Interviewer: The target is the ribonuclease P protein component from Bacteroidota, with this sequence: MEEDFGKEYRMHLRTEIDSLFREGRKIHVFPFLSHVLEKPSDSPKFSVVISIPKAKIKQANQRNRMKRMVRECLRKNKEPLLKKTNDAGCLVHFSLVYLSEEVLDYPKLDTTIKQIINRICV

The starting minibinder is: EEEEEEEEETERALREYARRKVREIFRARREGGRSYYEILRRLLFGDDDDDDDDDDRLFNLIIARLILEEVRLSSSSKEDYEQIRRALLSLLYR

Here is the predicted structure of the unmutated complex.
Amino acid sequence: MEEDFGKEYRMHLRTEIDSLFREGRKIHVFPFLSHVLEKPSDSPKFSVVISIPKAKIKQANQRNRMKRMVRECLRKNKEPLLKKTNDAGCLVHFSLVYLSEEVLDYPKLDTTIKQIINRICV
Amino acid sequence: EEEEEEEEETERALREYARRKVREIFRARREGGRSYYEILRRLLFGDDDDDDDDDDRLFNLIIARLILEEVRLSSSSKEDYEQIRRALLSLLYR
């Protein structure tokens, strides 16, 4: 069965993004900066905003490719996040903000995302 | 450890980026005759109409805070600081 990673895991509300900025704890795993907020919830889950800034990666096709690769990494590695949200009874909001001007290859991206997930789940 | 070094490196890189952008903002204001609003709009949003603008919001909030901090720490006039602050608020909270 295919693993699903659709719109339900994507953060779109500006108020949620603003809360991450103001209140989220920071996780630094270069080339990403992440913010994380946890809230008690009757419906445990997580949501993510992926930012590949235009200021860093100029070509739209490269930004979209990187976003697809990040989503694939999240899809394949989401089980620890799902376990944390269920065990803690919480909603986890987090960000992945890319700070490099160079495109990362998939193996390095996967390693980096796994490190970030591990630090979120601590 | 390596985690502390990564945090310091990342924060230094962000502040260096913000410092460079502040220099670009002042240069564009001095040389181009554009308002701070127009200069900052192009810096944050460019000319793209793609549907990912909200995905850049967090980065833009981070950079806007660092730009304001850098402008405040510079020898720039209080008027420049207030114009930049108002422009950023208008662009990010409109």

Designer: Every structure and outcome here is a prediction, and none rests on measured binding.

Interviewer: The first trial changes the binder by D56W+R57V+L58H. D56 rests on the target's P53, R57 contacts its R14, I17 and D18, and L58 lies against its I17, F21, H35 and V97. What happens?

Designer: The design ranks far lower, and its position on the target becomes too uncertain to read contacts. A polar histidine probably suits that largely hydrophobic patch poorly, and valine cannot keep the salt bridge to D18, but the changes aren't separated.

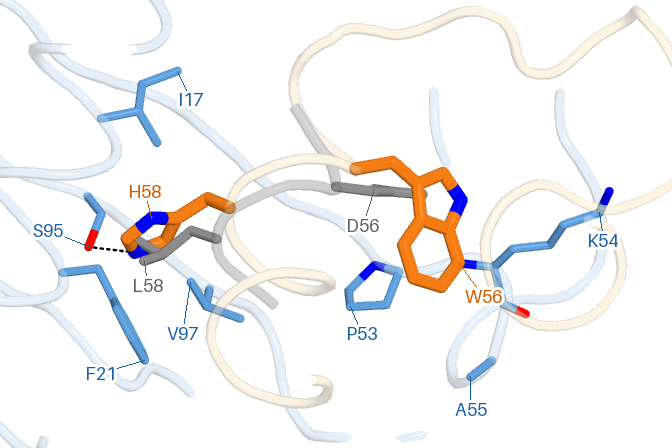
L58H and D56W near the target's I17, F21, P53 and V97, with old side chains gray, new ones orange and target residues blue. Dashes in these pictures mark polar contacts in a single prediction; the text counts only contacts that most of the models share.

Interviewer: Back on the starting design, what about E6T+L14Q+F45R? L14 touches the target's L99, while E6 only grazes the region around its H28, and F45 its K54.

Designer: That ranks lower. Q14 still meets L99, but the binder's F59 loses it, and a new salt bridge from binder R20 to target E101 doesn't compensate. L99 may prefer a nonpolar partner.

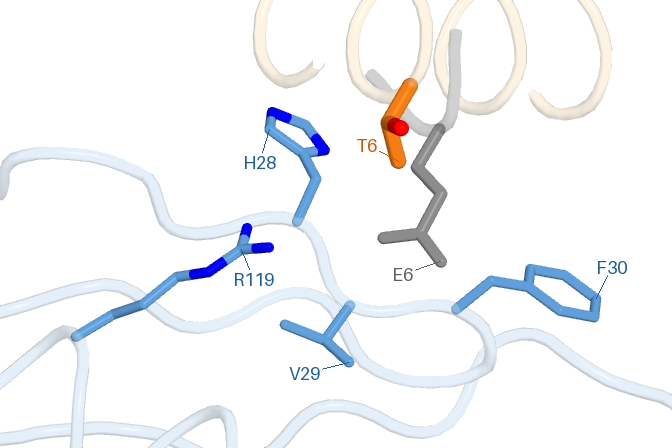
E6T beside the target's H28, V29, F30 and R119.

Interviewer: And T10S+D48E? T10 sits against the target's H28, and D48 just brushes its K54.

Designer: The ranking holds about level, so the starting design stays. S10 adds a hydrogen bond to H28, E48 remains marginal, and binder F59 loses target L99. Both swaps are conservative and seem tolerated.

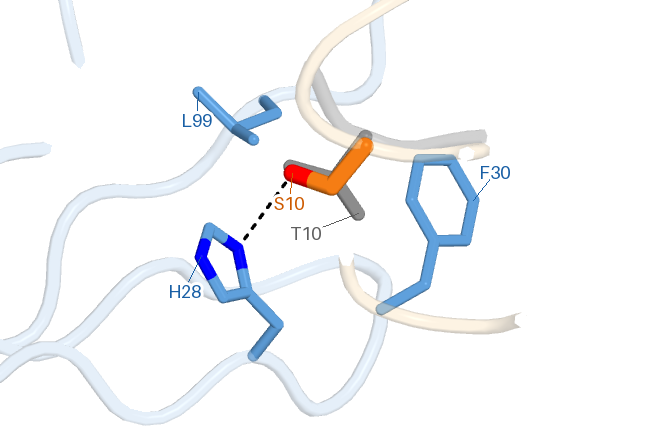
T10S with the target's H28, F30 and L99.

Interviewer: Next is E3W+E6S+F59M. E3 forms a salt bridge with the target's R119, E6 is peripheral, and F59 covers the target's P53, A55, K56, V97 and L99.

Designer: This one ranks far lower. S6 gains hydrogen bonds to the target backbone at H28 and F30, but W3 touches R119 without pairing with its charge, and M59 misses A55 and K56. Either loss could be responsible.

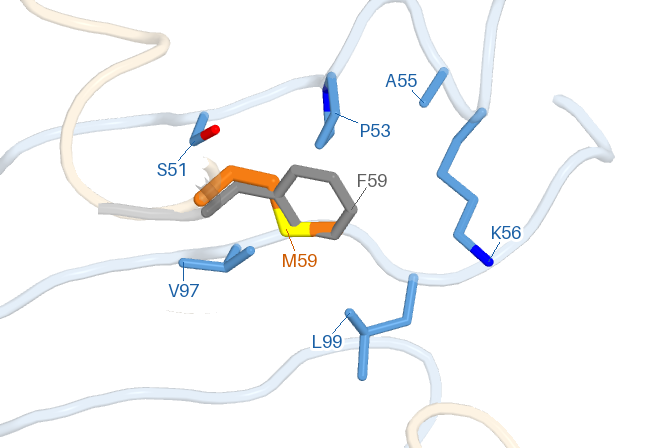
F59M among the target's P53, A55, K56, V97 and L99.

Interviewer: What about E9K+T10S+F59W? E9 has no lasting contact, T10 meets the target's H28, and F59 covers the patch around its P53.

Designer: It ranks higher and becomes the current lead. K9 reaches target F30, and S10 stays on H28. W59 touches the target's P53, A55, K56 and V97, while binder Y17 gains A55 and binder I62 gains V97. The broader ring may fill this surface better, though K9 could also contribute. T10S made no evident difference in its earlier pairing.

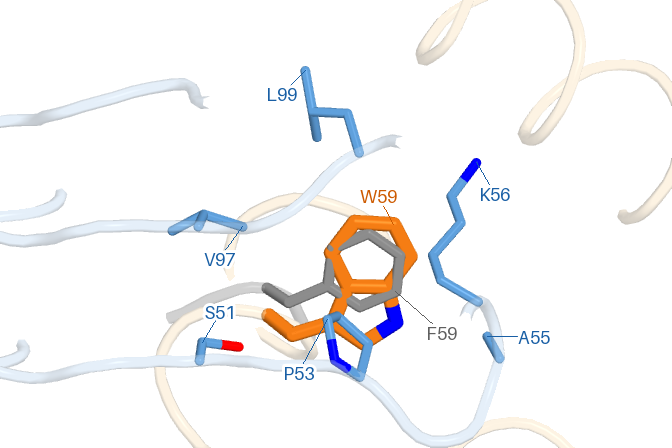
F59W with the target's P53, A55, K56, V97 and L99.

Interviewer: On that lead, how does D55E+R57F fare? D55 now has no stable partner. R57 lies along the target's R14 and I17 and forms a salt bridge with its D18.

Designer: The rank is essentially unchanged, and the current lead stays. E55 finds no partner. F57 keeps R14 and I17, and binder Y93 gains a hydrogen bond to D18 as binder L61 leaves it. Losing the salt bridge may be offset by removing a positive charge beside R14.

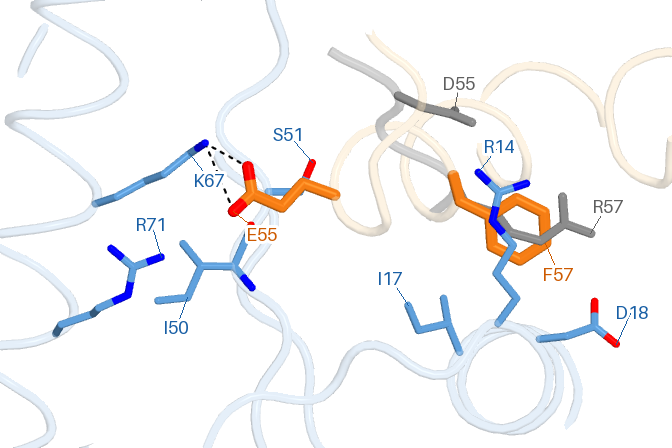
R57F and D55E with the target's R14, I17, D18 and K67.

Interviewer: Then F45E+D54E+D55E, at three positions without consistent target contacts?

Designer: It ranks about the same and isn't kept. E45 skims the target's K54, and E54 meets its H12 and I17. E55 touches target I50, makes a backbone hydrogen bond to S51 and forms salt bridges with K67 and R71. The extra contacts don't explain the flat result.

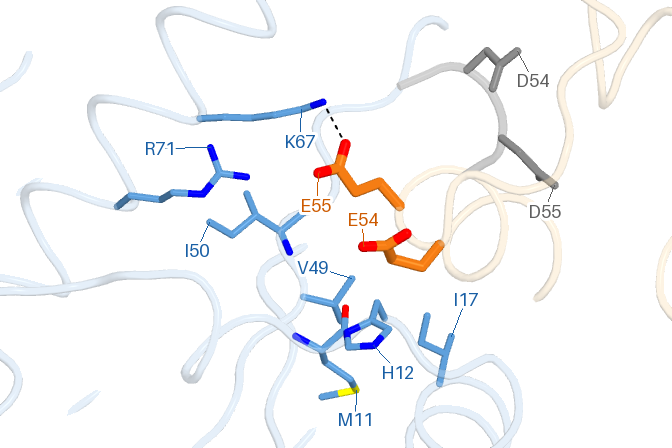
D55E and D54E near the target's H12, I17, K67 and R71, with the old binder laid onto the new pose.

Interviewer: Consider E6R+L14H+R65Q. In the current lead, E6 touches the target's F30 and hydrogen-bonds to its backbone, L14 meets its L99, and R65 rests on its F21, near K26.

Designer: The result ranks lower. H14 and Q65 keep L99 and F21, but R6 loses the hydrogen bond and binder K9 slips off F30. That loosening may be the cost, although this is also another setback with a polar replacement for L14.

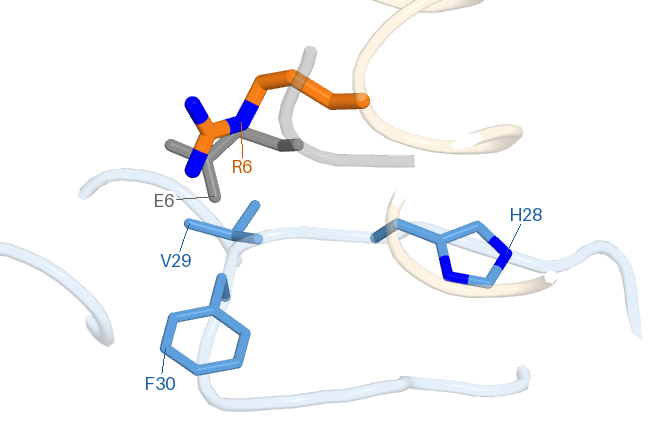
E6R beside the target's H28, V29 and F30.

Interviewer: What comes of E2S+F45E+K78E? None of those residues holds a regular contact with the target.

Designer: The design ranks higher, making it the current lead. S2 and E78 remain uninvolved, E45 only grazes target K54, and binder E6 gains target V29. Contacts explain little here. A more negative binder may suit this basic target, but F45E also appeared in a trial with no gain.

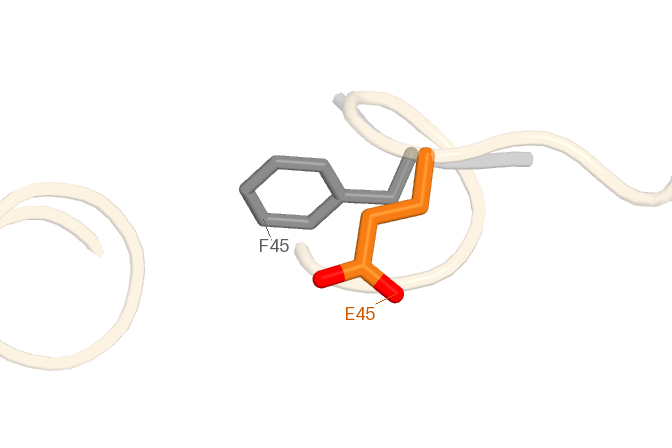
F45E, with no target residue close enough to be drawn.

Interviewer: Now E7H+S10R. E7 lies against the target's H28, while S10 has only glancing contact with its H28, F30, F32 and L99.

Designer: This pair ranks higher and takes over as the current lead. H7 touches target K26 and H28, and R10 lies across H28 and F30. Binder E11 gains a salt bridge to K26 and a hydrogen bond to H28, and binder Y17 reaches target K56, though E6 loses its hold. The new pair probably covers this strand more fully, with the credit unresolved between them.

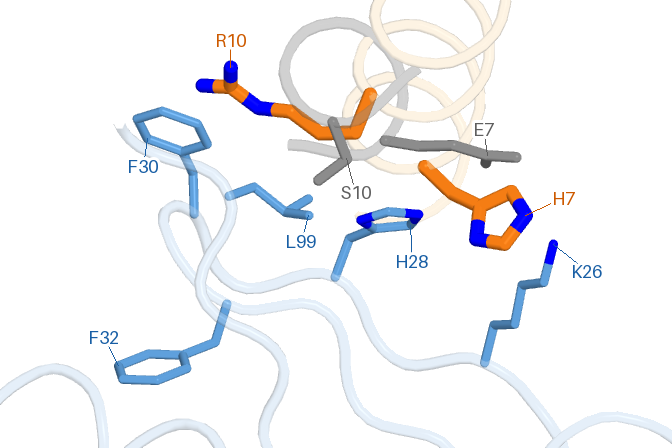
S10R and E7H with the target's K26, H28 and F30.

Interviewer: How about E45Y+R65N+R94Y? E45 now makes a backbone hydrogen bond to the target's K54, R65 touches its F21, and R94 brushes its R14.

Designer: There is no real movement in rank, so the current lead stands. Y45 only grazes K54, N65 keeps F21, and Y94 has no lasting partner. Position 65 apparently doesn't require arginine.

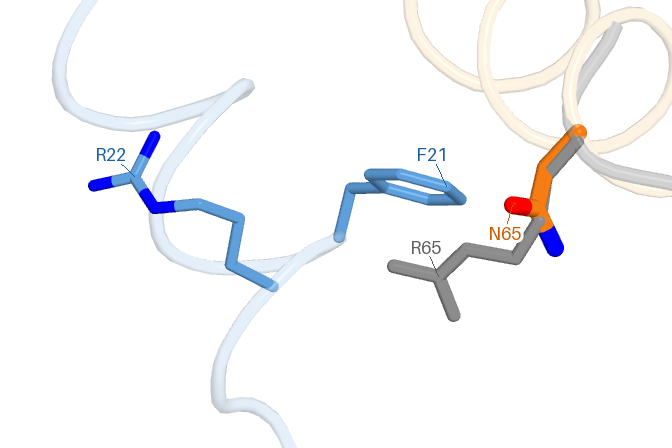
R65N beside the target's F21 and R22.

Interviewer: And E45P+D56E+L92I? E45 and D56 both hydrogen-bond with the target's K54, and L92 scarcely reaches its R14.

Designer: Again the rank is about level, and nothing carries forward. P45 and E56 both lean on K54, with E56 preserving the bond to its backbone. I92 stays marginal, and binder W59 loses target L99. Position 45 seems permissive.

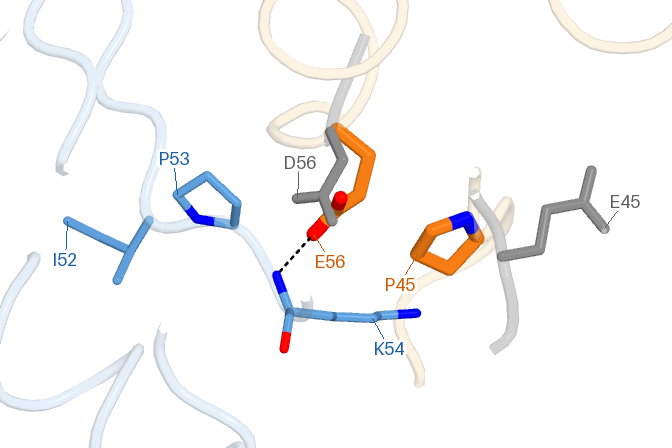
D56E and E45P with the target's I52, P53 and K54.

Interviewer: What does R57W+Y93Q do? R57 still contacts the target's R14, I17 and D18, and Y93 lightly touches R14 and D18.

Designer: It ranks lower. W57 keeps R14 and I17 and trades the D18 salt bridge for a hydrogen bond, while Q93 loses contact. Binder R94 gains a backbone hydrogen bond to R14, but binder L58 loses target H35. Since phenylalanine was tolerated at 57, the salt bridge alone is an unlikely explanation. Tryptophan's bulk or the missing tyrosine may matter more.

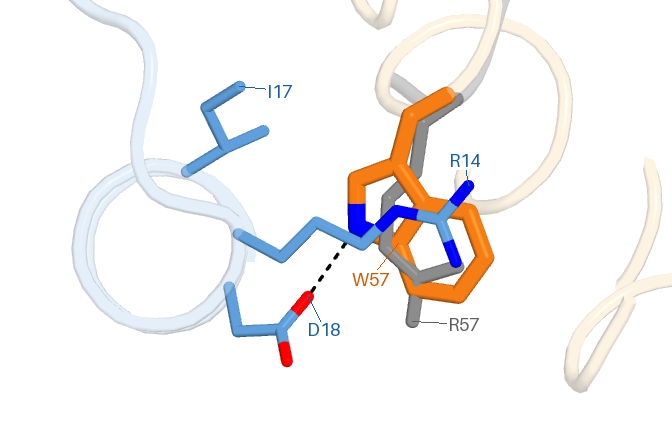
R57W with the target's R14, I17 and D18.

Interviewer: Take Y17F+I62S+R65Y. Y17 rests on the target's K56, I62 on its F21, H35 and V97, and R65 on F21.

Designer: The design ranks far lower, with no reliable placement on the target. I suspect I62S, since a small polar serine would leave that hydrophobic patch poorly covered, but the two new aromatic residues can't be cleared.

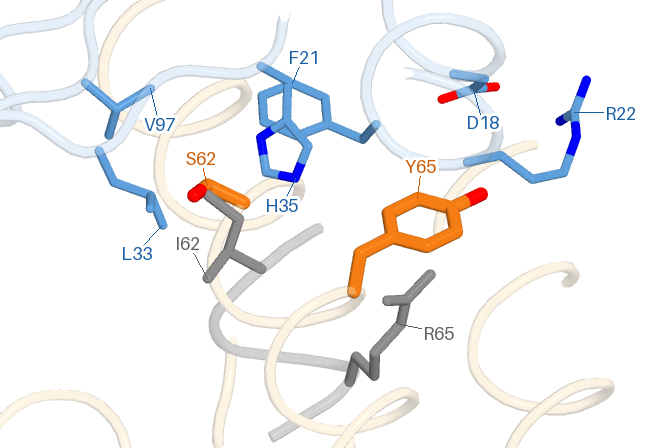
I62S and R65Y near the target's F21, H35 and V97.

Interviewer: What about D50E+D53S+L61R? D50 and D53 form salt bridges with the target's R63 and K54, respectively, and L61 touches its D18 and F21.

Designer: That combination ranks lower. Both loop salt bridges disappear. R61 keeps F21 and pairs with D18, but binder R57 loses that pairing and binder L58 loses target H35. The new arginine seems merely to replace an existing bridge while the loop gives up its grip.

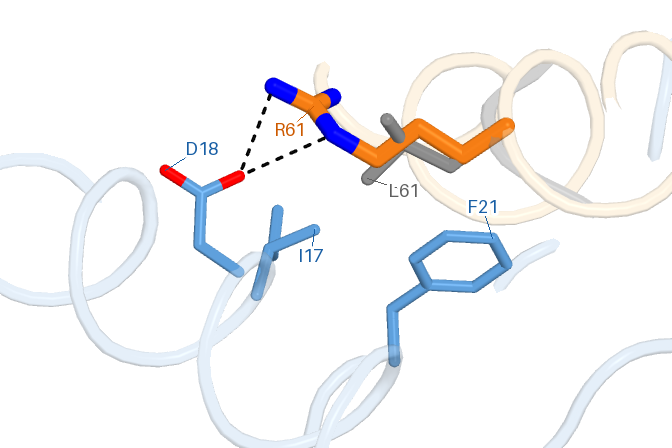
L61R beside the target's I17, D18 and F21.

Interviewer: And E3D+E6D+E11D? E3 pairs with the target's R119, E6 grazes its H28 and F30, and E11 bonds to its K26 and H28.

Designer: Despite keeping every charge, it ranks far lower. D3 retains the R119 salt bridge, but D6 makes no stable contact and D11 loses both bonds. Binder H7 also loses K26 and Y17 loses target K56, although W59 gains target A55. Aspartate is one carbon shorter and less favorable in helices, so reach and helix stability may both suffer.

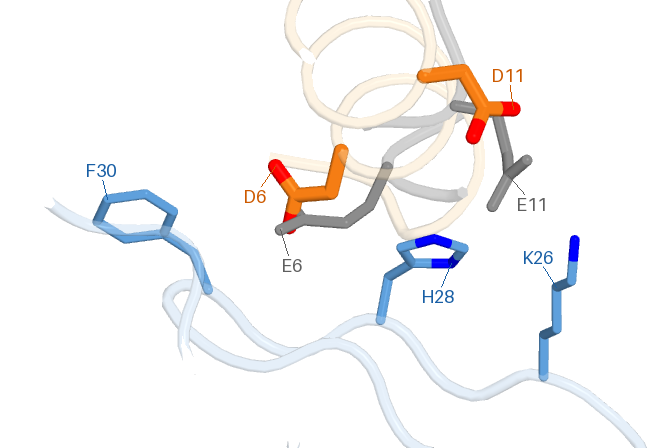
E11D and E6D with the target's K26, H28 and F30.

Interviewer: Which design comes out best overall?

Designer: The lead reached with E7H+S10R. It ranks far higher than the start and has a confidently predicted interface. Relative to the start, it carries E2S+E7H+E9K+T10R+F45E+F59W+K78E.

Its sequence is: ESEEEEHEKRERALREYARRKVREIFRARREGGRSYYEILRRLLEGDDDDDDDDDDRLWNLIIARLILEEVRLSSSSEEDYEQIRRALLSLLYR

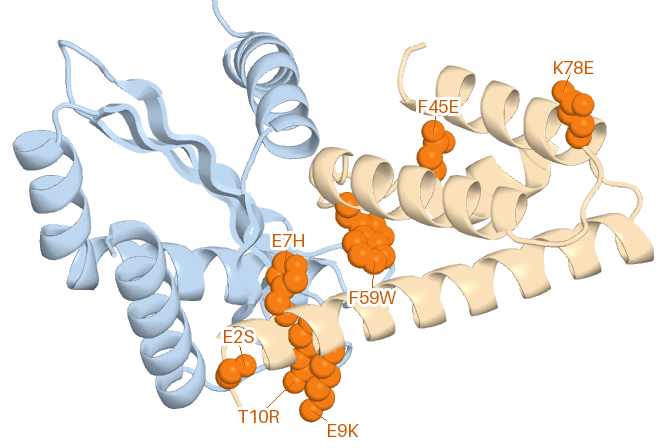
The final complex, with the target pale blue, the binder pale orange and side chains that differ from the start as orange spheres.

Interviewer: So what does this target want from a binder?

Designer: Every trial combined changes, so individual preferences are inferences. The predictions favor a hydrophobic center on the binder's third helix, with L58, L61 and I62 around the target's F21, and a large aromatic, W59, against its P53, K56 and L99.

On the binder's first helix, they favor H7 and R10 over the target's K26, H28 and F30, a nonpolar L14 against its L99, and full-length glutamates at 3 and 11 for its R119 and K26. In the binder's loop, aspartates 50, 53 and 54 meet the target's R63, K54 and K67. Binder positions 45 and 65 appear more forgiving.

The predictions argue against polar residues at binder positions 14, 58 and 62, shortening the first helix's glutamates, and giving up the loop's salt bridges.